# Minibinder substitutions against a Mycobacteroides NlpC/P60 protein

Target, an NlpC/P60 domain-containing protein from Mycobacteroides (possibly a single domain of it): MASIGNELRRVANELIARGTPFAHGGGGIEGPSRGVVDGGSPADRAGDYLKEGFDAGSLAQYVIHKVFGVKIPRTTFEQRRFGTIVAGPDAGDLVYPAAYGGGYATVFLGDGTVLAATRSGELIRTEPFTPVPTNEYVRVVNR

Starting minibinder, 81 residues: MRETVEEKARELVEVFLNAFKNGLIPADMVVEFFAQEAYFQLLNFIERNLPDASEEEKKRIHREVFQEGVKELERLVEENR

Predicted starting complex, target first:
């Protein structure tokens, strides 16, 4: 039986292989979708509404739903309040670097990497996980 | 009413401005993070607090107040660089 980490990495690799972009307001449990037309943000001015992708919140929504069957809230701030703070990450936990004040989270993949949707103009990618004392880890699925 | 939505937007602007001023969010990300949070927070706030407004009025308030919030935060961040 495949591990949770293997399933998370398989979903992440599929998104990356397709060249899935960051798109403000795009995405959800059903997959990538067009970013929003909000009339004023940097992402809107950059044309994110022309892209089919995710932001940090919807990327977490998609991956968690795909692997665990659970729908978590839409934004990283809401996800932080929804989950439970844990001492260290296991596969599927959310990583909140203190340097972003709760406005950004990644999905821990269990192999020393995180899946990230960081900013307009970038693609969704994996990054090395760097444990620092100021990180907050949030578990959004009971297991 | 619109005024309560504007108050909510100002609260969000202040949260993100303070995070920027305290070094918690870098200048090149703070408006983008505000936009991601505020777009949905204001949408949800309007649905909860203005249930009797027409859908057209809700959309107009959402768009206008969100845009005002973005512009306000951009100005304040520039002033505090």

The site on the target combined exposed aromatic residues (F22, F77, Y100, Y104), glycine-rich loops around G39 and G103, the threonines T75 and T76, and charged residues including R45 and R119. In the starting design, binder helix 2 ran across the site from target P42 to F77. Helix 1 also reached F77, the loop between these helices lay against target A99, Y100 and R119, and helix 3 met the target stretch from D38 to R45.

All structures and outcomes here were computed, and none was confirmed by experiment. Each variant was built from and compared with the reference, the best design up to that point.

## 1. E37→L and Q67→N

E37→L and Q67→N on the binder sent predicted binding far below that of the starting design, which remained the reference. Binder E37 had hydrogen-bonded to target T75 and rested against F77, while Q67 had touched target G39. The variant could not be placed reliably, so its contacts were unknown. Leucine's inability to form a side-chain hydrogen bond may have mattered, but neither substitution was tested alone.

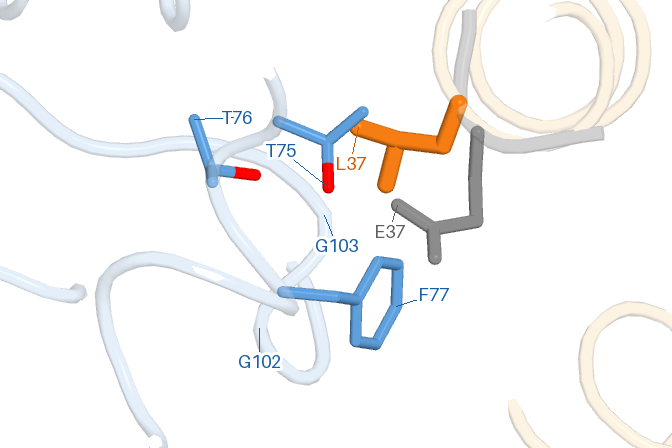
E37→L, overlaid on the earlier design's pose near target T75, T76, F77 and G103, with the old side chain gray, the new one orange and target residues blue. Each close-up shows one of several predicted models, with close polar atoms joined by dashes; the text goes by what most predictions agree on, which may be fewer bonds.

## 2. A35→M

Here A35→M was examined, and it diminished predicted binding. Binder A35, in helix 2, had only grazed target H24 and S41. Methionine reached target P42, but binder V31 lost its own contact with that proline, and binder E32 lost its hydrogen bond to the backbone of target S120. The longer side chain seems to have gained its contact at its neighbours' expense.

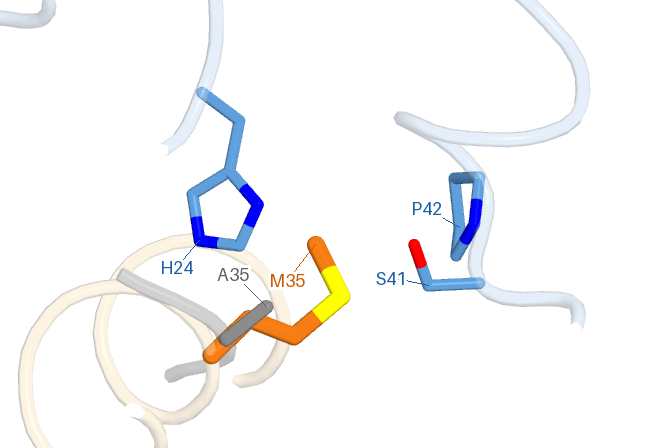
A35→M beside target H24, S41 and P42.

## 3. P26→L and Q67→M

With P26→L and Q67→M installed, the design was predicted to be an inferior binder. In helix 3, M67 touched target G40 as well as G39. In the loop, however, L26 did not keep proline's contact with target Y100, and the backbone hydrogen bonds from binder L24 and I25 to target Y100 and A99 disappeared. Proline restricts backbone motion and may have held this loop in shape, although its effect was not isolated.

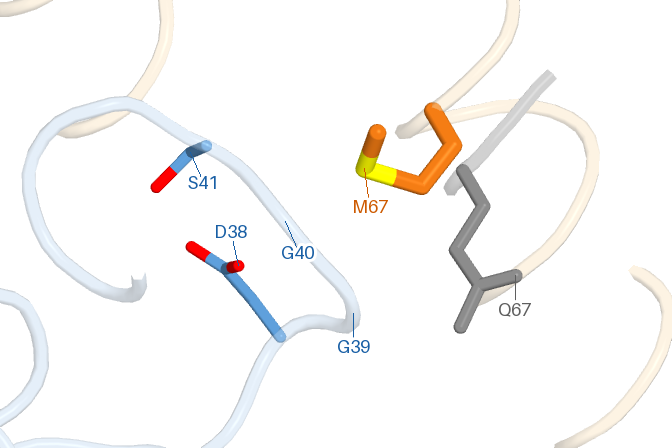
Q67→M beside target D38, G39, G40 and S41.

## 4. E74→H

The E74→H variant was modelled as a far weaker binder than the reference. Binder E74, in helix 3, had formed a salt bridge with target R45, and the variant had no dependable binding geometry. Histidine is shorter than glutamate and mostly uncharged at neutral pH, so loss of the charge pair is the likely explanation.

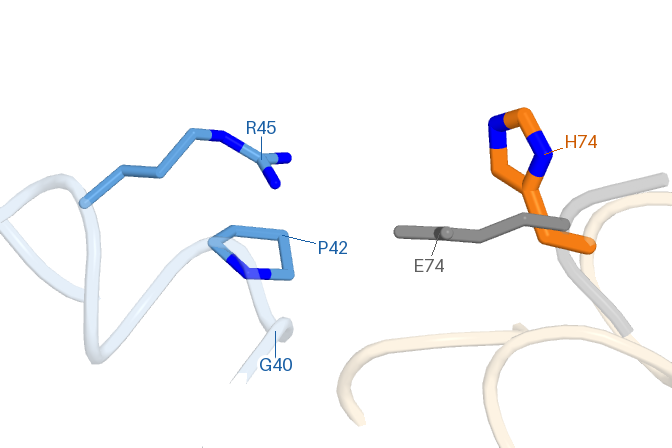
E74→H beside target G40, P42 and R45.

## 5. L24→V and E37→L

L24→V and E37→L on the binder brought predicted binding sharply down. Binder L24 had shared a backbone hydrogen bond with target Y100, and E37 had bonded to target T75. The variant's position on the target was too uncertain to assign new contacts. Both variants carrying L37 fared this way, which suggests a need for a polar group there, though each included another substitution.

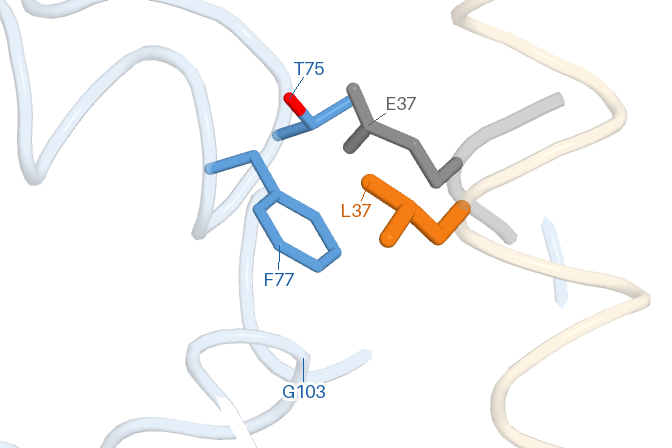
E37→L, overlaid on the earlier design's pose near target T75, F77 and G103.

## 6. M29→L and E37→Q

Here M29→L and E37→Q were examined. They enhanced predicted binding, and the variant became the reference. Binder L29 lay against target R119 as methionine had. Q37 kept the hydrogen bond to target T75 and added bonds to T76 and the backbones of F77 and G103. Nearby, binder L12, F16 and L24 gained contacts with target F77, G103 and A99, respectively.

Unlike a charged carboxylate, glutamine's amide can donate hydrogen bonds as well as accept them, which plausibly suited this patch of hydroxyls and exposed backbone. A contribution from L29 could not be excluded.

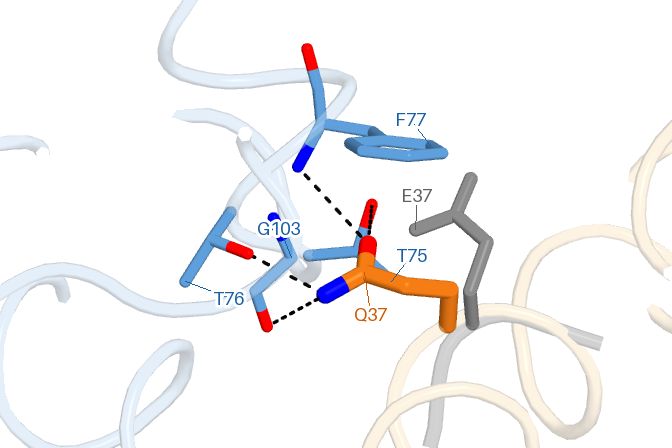
E37→Q beside target T75, T76, F77 and G103.

## 7. L24→K

With L24→K installed, the design was predicted to be a roughly equivalent binder, and the reference kept L24. Both side chains rested against target A99 from the binder's loop. The hydrocarbon part of lysine probably stood in for leucine.

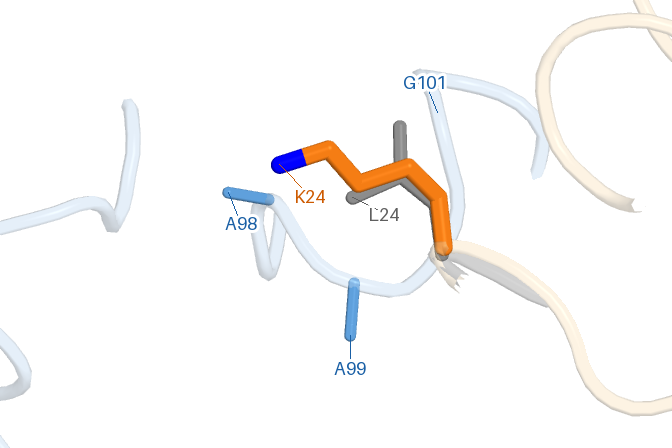
L24→K beside target A98, A99 and G101.

## 8. F40→L and Q67→K

The variant with F40→L and Q67→K was computed to be much the weaker binder. Binder F40, in helix 2, had covered target G25 and R74, and in the reference Q67 hydrogen-bonded to the backbone of target G39. No trustworthy arrangement of the new complex emerged. A flat ring may fit against glycine and arginine better than branched leucine does, but the new lysine could also have been responsible.

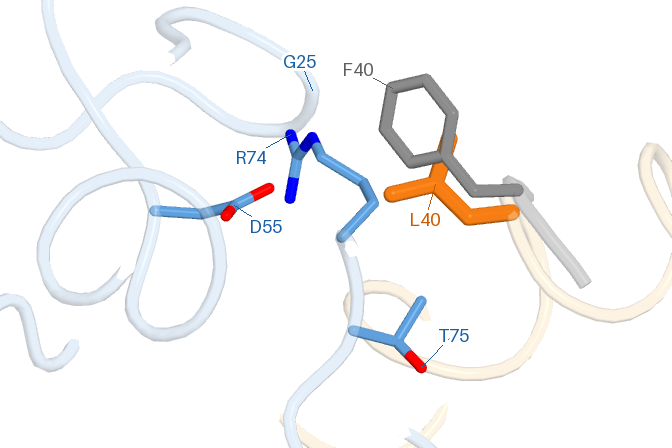
F40→L beside target G25, D55, R74 and T75.

## 9. L29→I and Q36→F

L29→I and Q36→F on the binder caused a large drop in predicted binding. Binder L29 had leaned on target R119, while Q36, in helix 2, had touched target F22 and hydrogen-bonded to the backbone of T118. Where the variant sat was unresolved. Phenylalanine is bulkier than glutamine and cannot replace that bond, so it may have fitted poorly, although isoleucine's part was unknown.

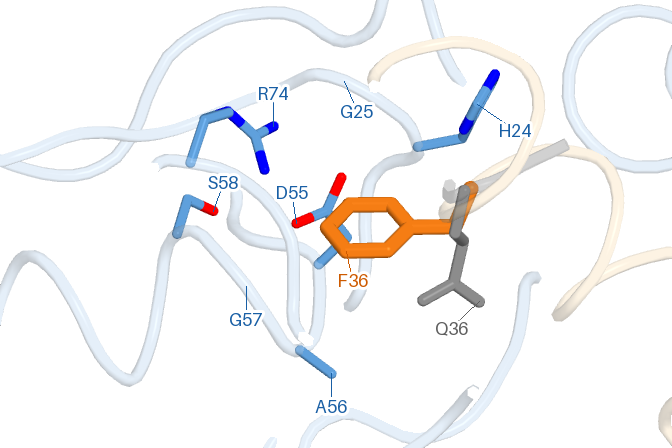
Q36→F, overlaid on the earlier design's pose near target H24, G25, D55, A56 and R74.

## 10. V15→F and L17→F

Here V15→F and L17→F were examined in helix 1. Modelled binding was enhanced, and both were carried forward. Binder V15 had touched target F77, and the larger F15 reached G101 as well. Position 17 made no lasting target contact before or after. Elsewhere, binder Q36 gained a hydrogen bond to the backbone of target A56. Broader aromatic packing around F77 is the simplest reading, though F17 might have helped indirectly.

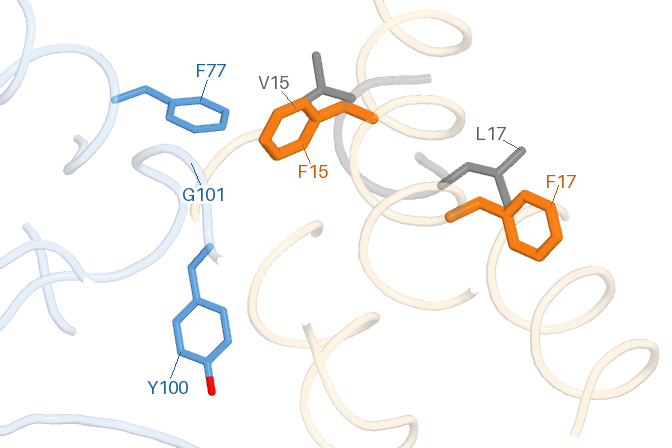
V15→F and L17→F with target F77, Y100 and G101.

## 11. L24→I and E32→H

With L24→I and E32→H installed, the design was expected to be a far inferior binder. I24 kept the contact with target A99 and added Y100. In helix 2, H32 still lay against target P42 and R119 but lacked glutamate's hydrogen bond to the S120 backbone. Losing that bond, and the negative charge beside R119, may have outweighed the extra loop contact, but the substitutions were not separated.

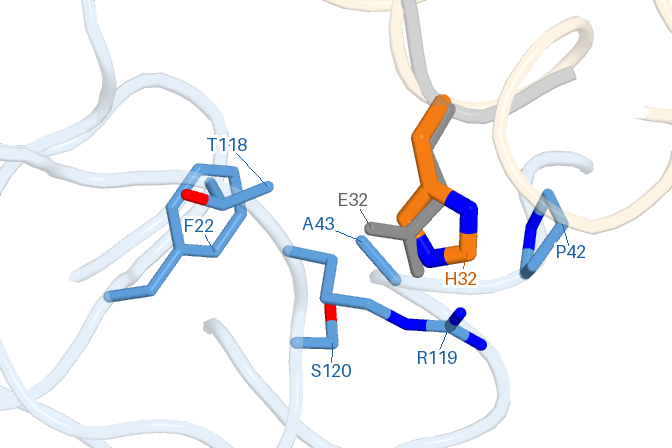
E32→H beside target F22, P42, R119 and S120.

## 12. F15→V and Q37→E

The variant with F15→V and Q37→E, both returns to starting residues, was predicted to bind far more weakly than the reference. Binder V15 only brushed target F77 and no longer reached G101. E37 hydrogen-bonded to target T75, T76 and the F77 backbone, but lost hold of G103. Binder D28 also lost a backbone hydrogen bond to target R119. The result fitted the proposed value of a ring at 15 and an amide at 37, without showing which mattered more.

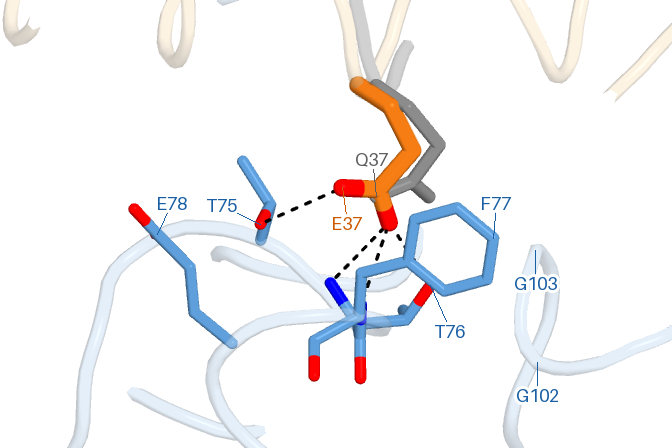
Q37→E beside target T75, T76, F77 and G103.

## 13. E32→L

E32→L on the binder lowered computed binding. Leucine stayed against target R119 and exchanged P42 for F22, but the hydrogen bond to the S120 backbone was gone, as was binder D28's backbone bond to R119. Histidine had lost the same S120 bond in variant 11, suggesting that packing alone could not replace glutamate's polar interactions.

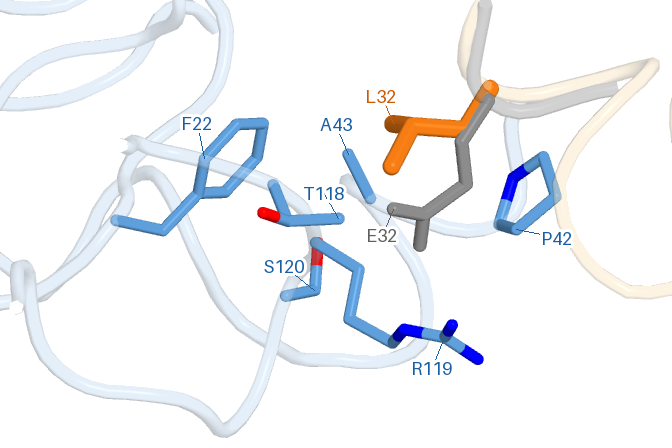
E32→L beside target F22, P42, R119 and S120.

## 14. L24→K

Here L24→K was examined on the reference carrying F15 and F17. It enhanced predicted binding and was kept. Lysine touched target A99 just as leucine had, so the contacts did not explain the gain. The same substitution had been neutral in variant 7, and its benefit may have depended on the surrounding sequence or reflected variation between predictions.

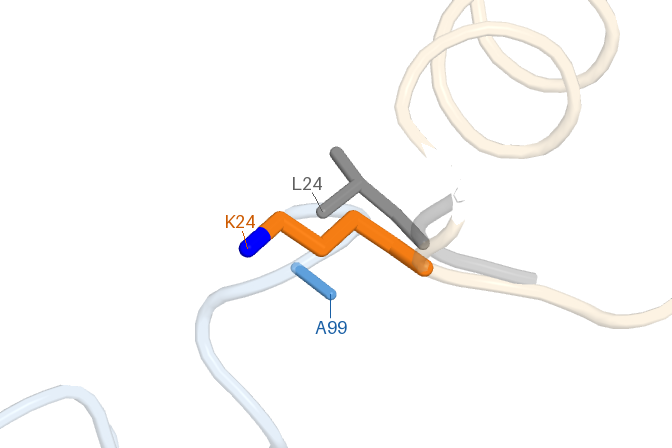
L24→K beside target A99.

## 15. F16→M

With F16→M installed, the design was modelled as a greatly inferior binder. Binder F16, in helix 1, had spanned target F77 and G103, whereas methionine touched only F77. In helix 2, binder F33 lost contact with target T118, and Q36 lost its bond to the backbone of target A56. The rigid ring probably both filled this spot and helped seat the neighbouring helix.

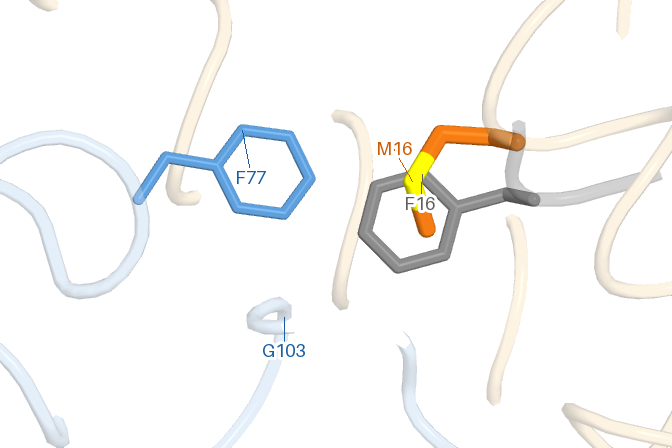
F16→M beside target F77 and G103.

## 16. F16→M and D28→Q

The variant with F16→M and D28→Q was by prediction far weaker than the reference. M16 again missed target G103, and neutral Q28 in the loop gave up aspartate's salt bridge to target R119. Binder E32 also came away from target R119 and S120. New helix 3 contacts with target D38 and G40 apparently did not compensate. Since F16→M alone had caused a large loss, the cost of D28→Q remained uncertain.

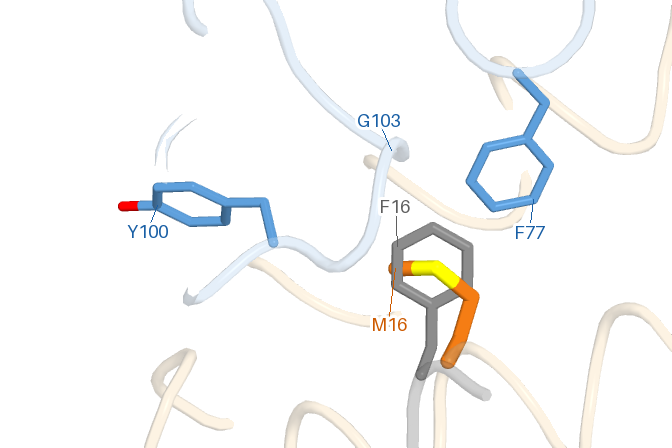
F16→M beside target F77, Y100 and G103.

## 17. N49→E and F66→Y

N49→E and F66→Y on the binder took predicted binding down. Position 49, in helix 2, had no persistent target contact in either form. In helix 3, Y66 formed hydrogen bonds to target H24 and D38 but lost phenylalanine's contact with S41. The new bonds may not have repaid the cost of removing water from the hydroxyl, or the added charge at 49 may have acted indirectly.

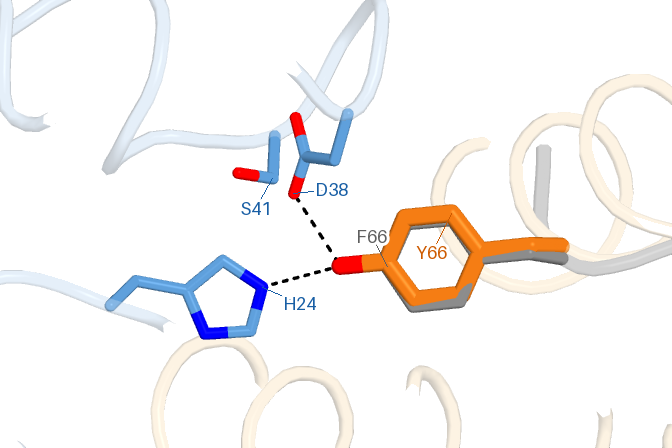
F66→Y beside target H24, D38 and S41.

## 18. L12→N

Here L12→N was examined, and modelled binding was diminished. Binder L12, in helix 1, had sat against target F77, which asparagine scarcely reached. A smaller, polar side chain was probably a poor partner for that ring, and asparagine is also less favourable in a helix.

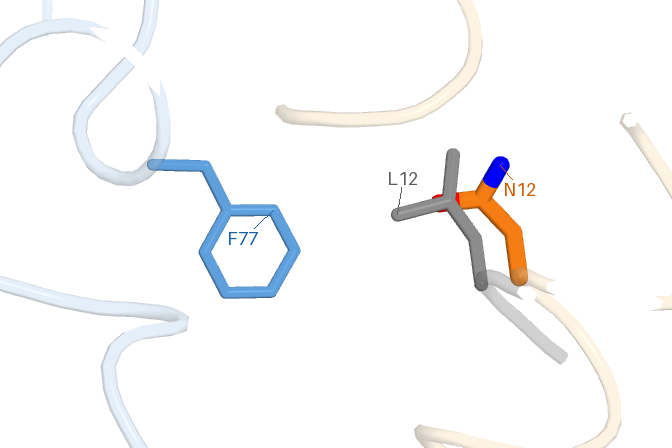
L12→N beside target F77.

## 19. A35→M

With A35→M installed on the updated reference, the design was predicted to be an inferior binder. As in variant 2, methionine took up contact with target P42 while binder V31 lost it. This time binder F66 also parted from target S41, although binder Y39 and Q67 gained contacts with target H24 and D38. Both results suggested that position 35 had little room for a long side chain.

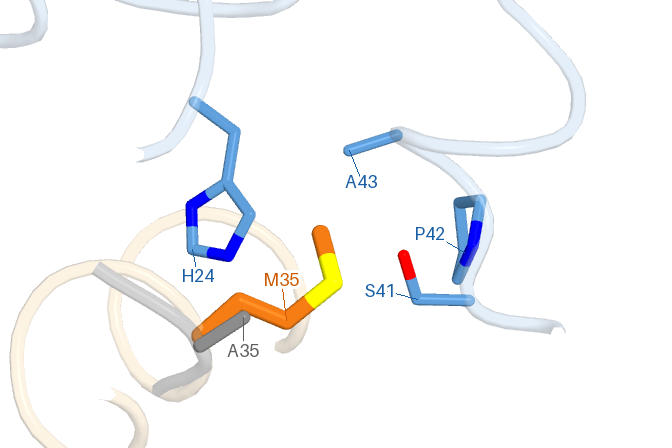
A35→M beside target H24, S41, P42 and A43.

## The resulting design

The best design was variant 14, which carried V15→F, L17→F, L24→K, M29→L and E37→Q. It was predicted to bind far better than the starting design, and its interface was modelled with confidence.

Final sequence: MRETVEEKARELVEFFFNAFKNGKIPADLVVEFFAQQAYFQLLNFIERNLPDASEEEKKRIHREVFQEGVKELERLVEENR

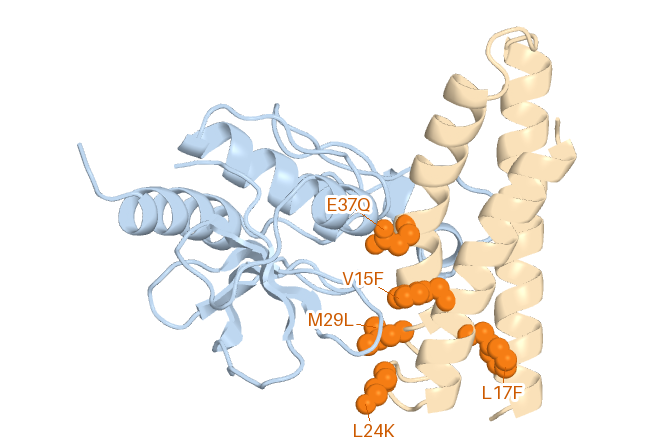
The whole final complex, with the target pale blue, the binder pale orange and the side chains that differ from the start shown as orange spheres.

## What the target wants from a binder

The predictions favoured hydrophobic cover for target F77, supplied by binder L12, F15 and F16, with the rings extending to target G101 and G103. Single substitutions supported leucine at 12 and, most strongly, phenylalanine at 16.

Along helix 2, they favoured polar side chains able to bond to the target's backbone: glutamine at 37 for F77 and G103, glutamine at 36 for A56 and T118, and glutamate at 32 for S120, despite the like charge of nearby target D48. Binder position 35 did better as a small alanine. The evidence for both glutamines, and for rings at 15 and 40, came only from paired substitutions.

Acidic binder residues met the target's arginines, E74 pairing with R45 and D28 with R119, with clearer support for E74. Lysine at binder position 24 was neutral or helpful.

The predictions argued against replacing the glutamates at 32 and 74, a long side chain at 35, a small polar one at 12, and methionine at 16. Less directly, they also disfavoured hydrophobic residues at 36 and 37, loss of the loop proline at 26, and tyrosine at 66.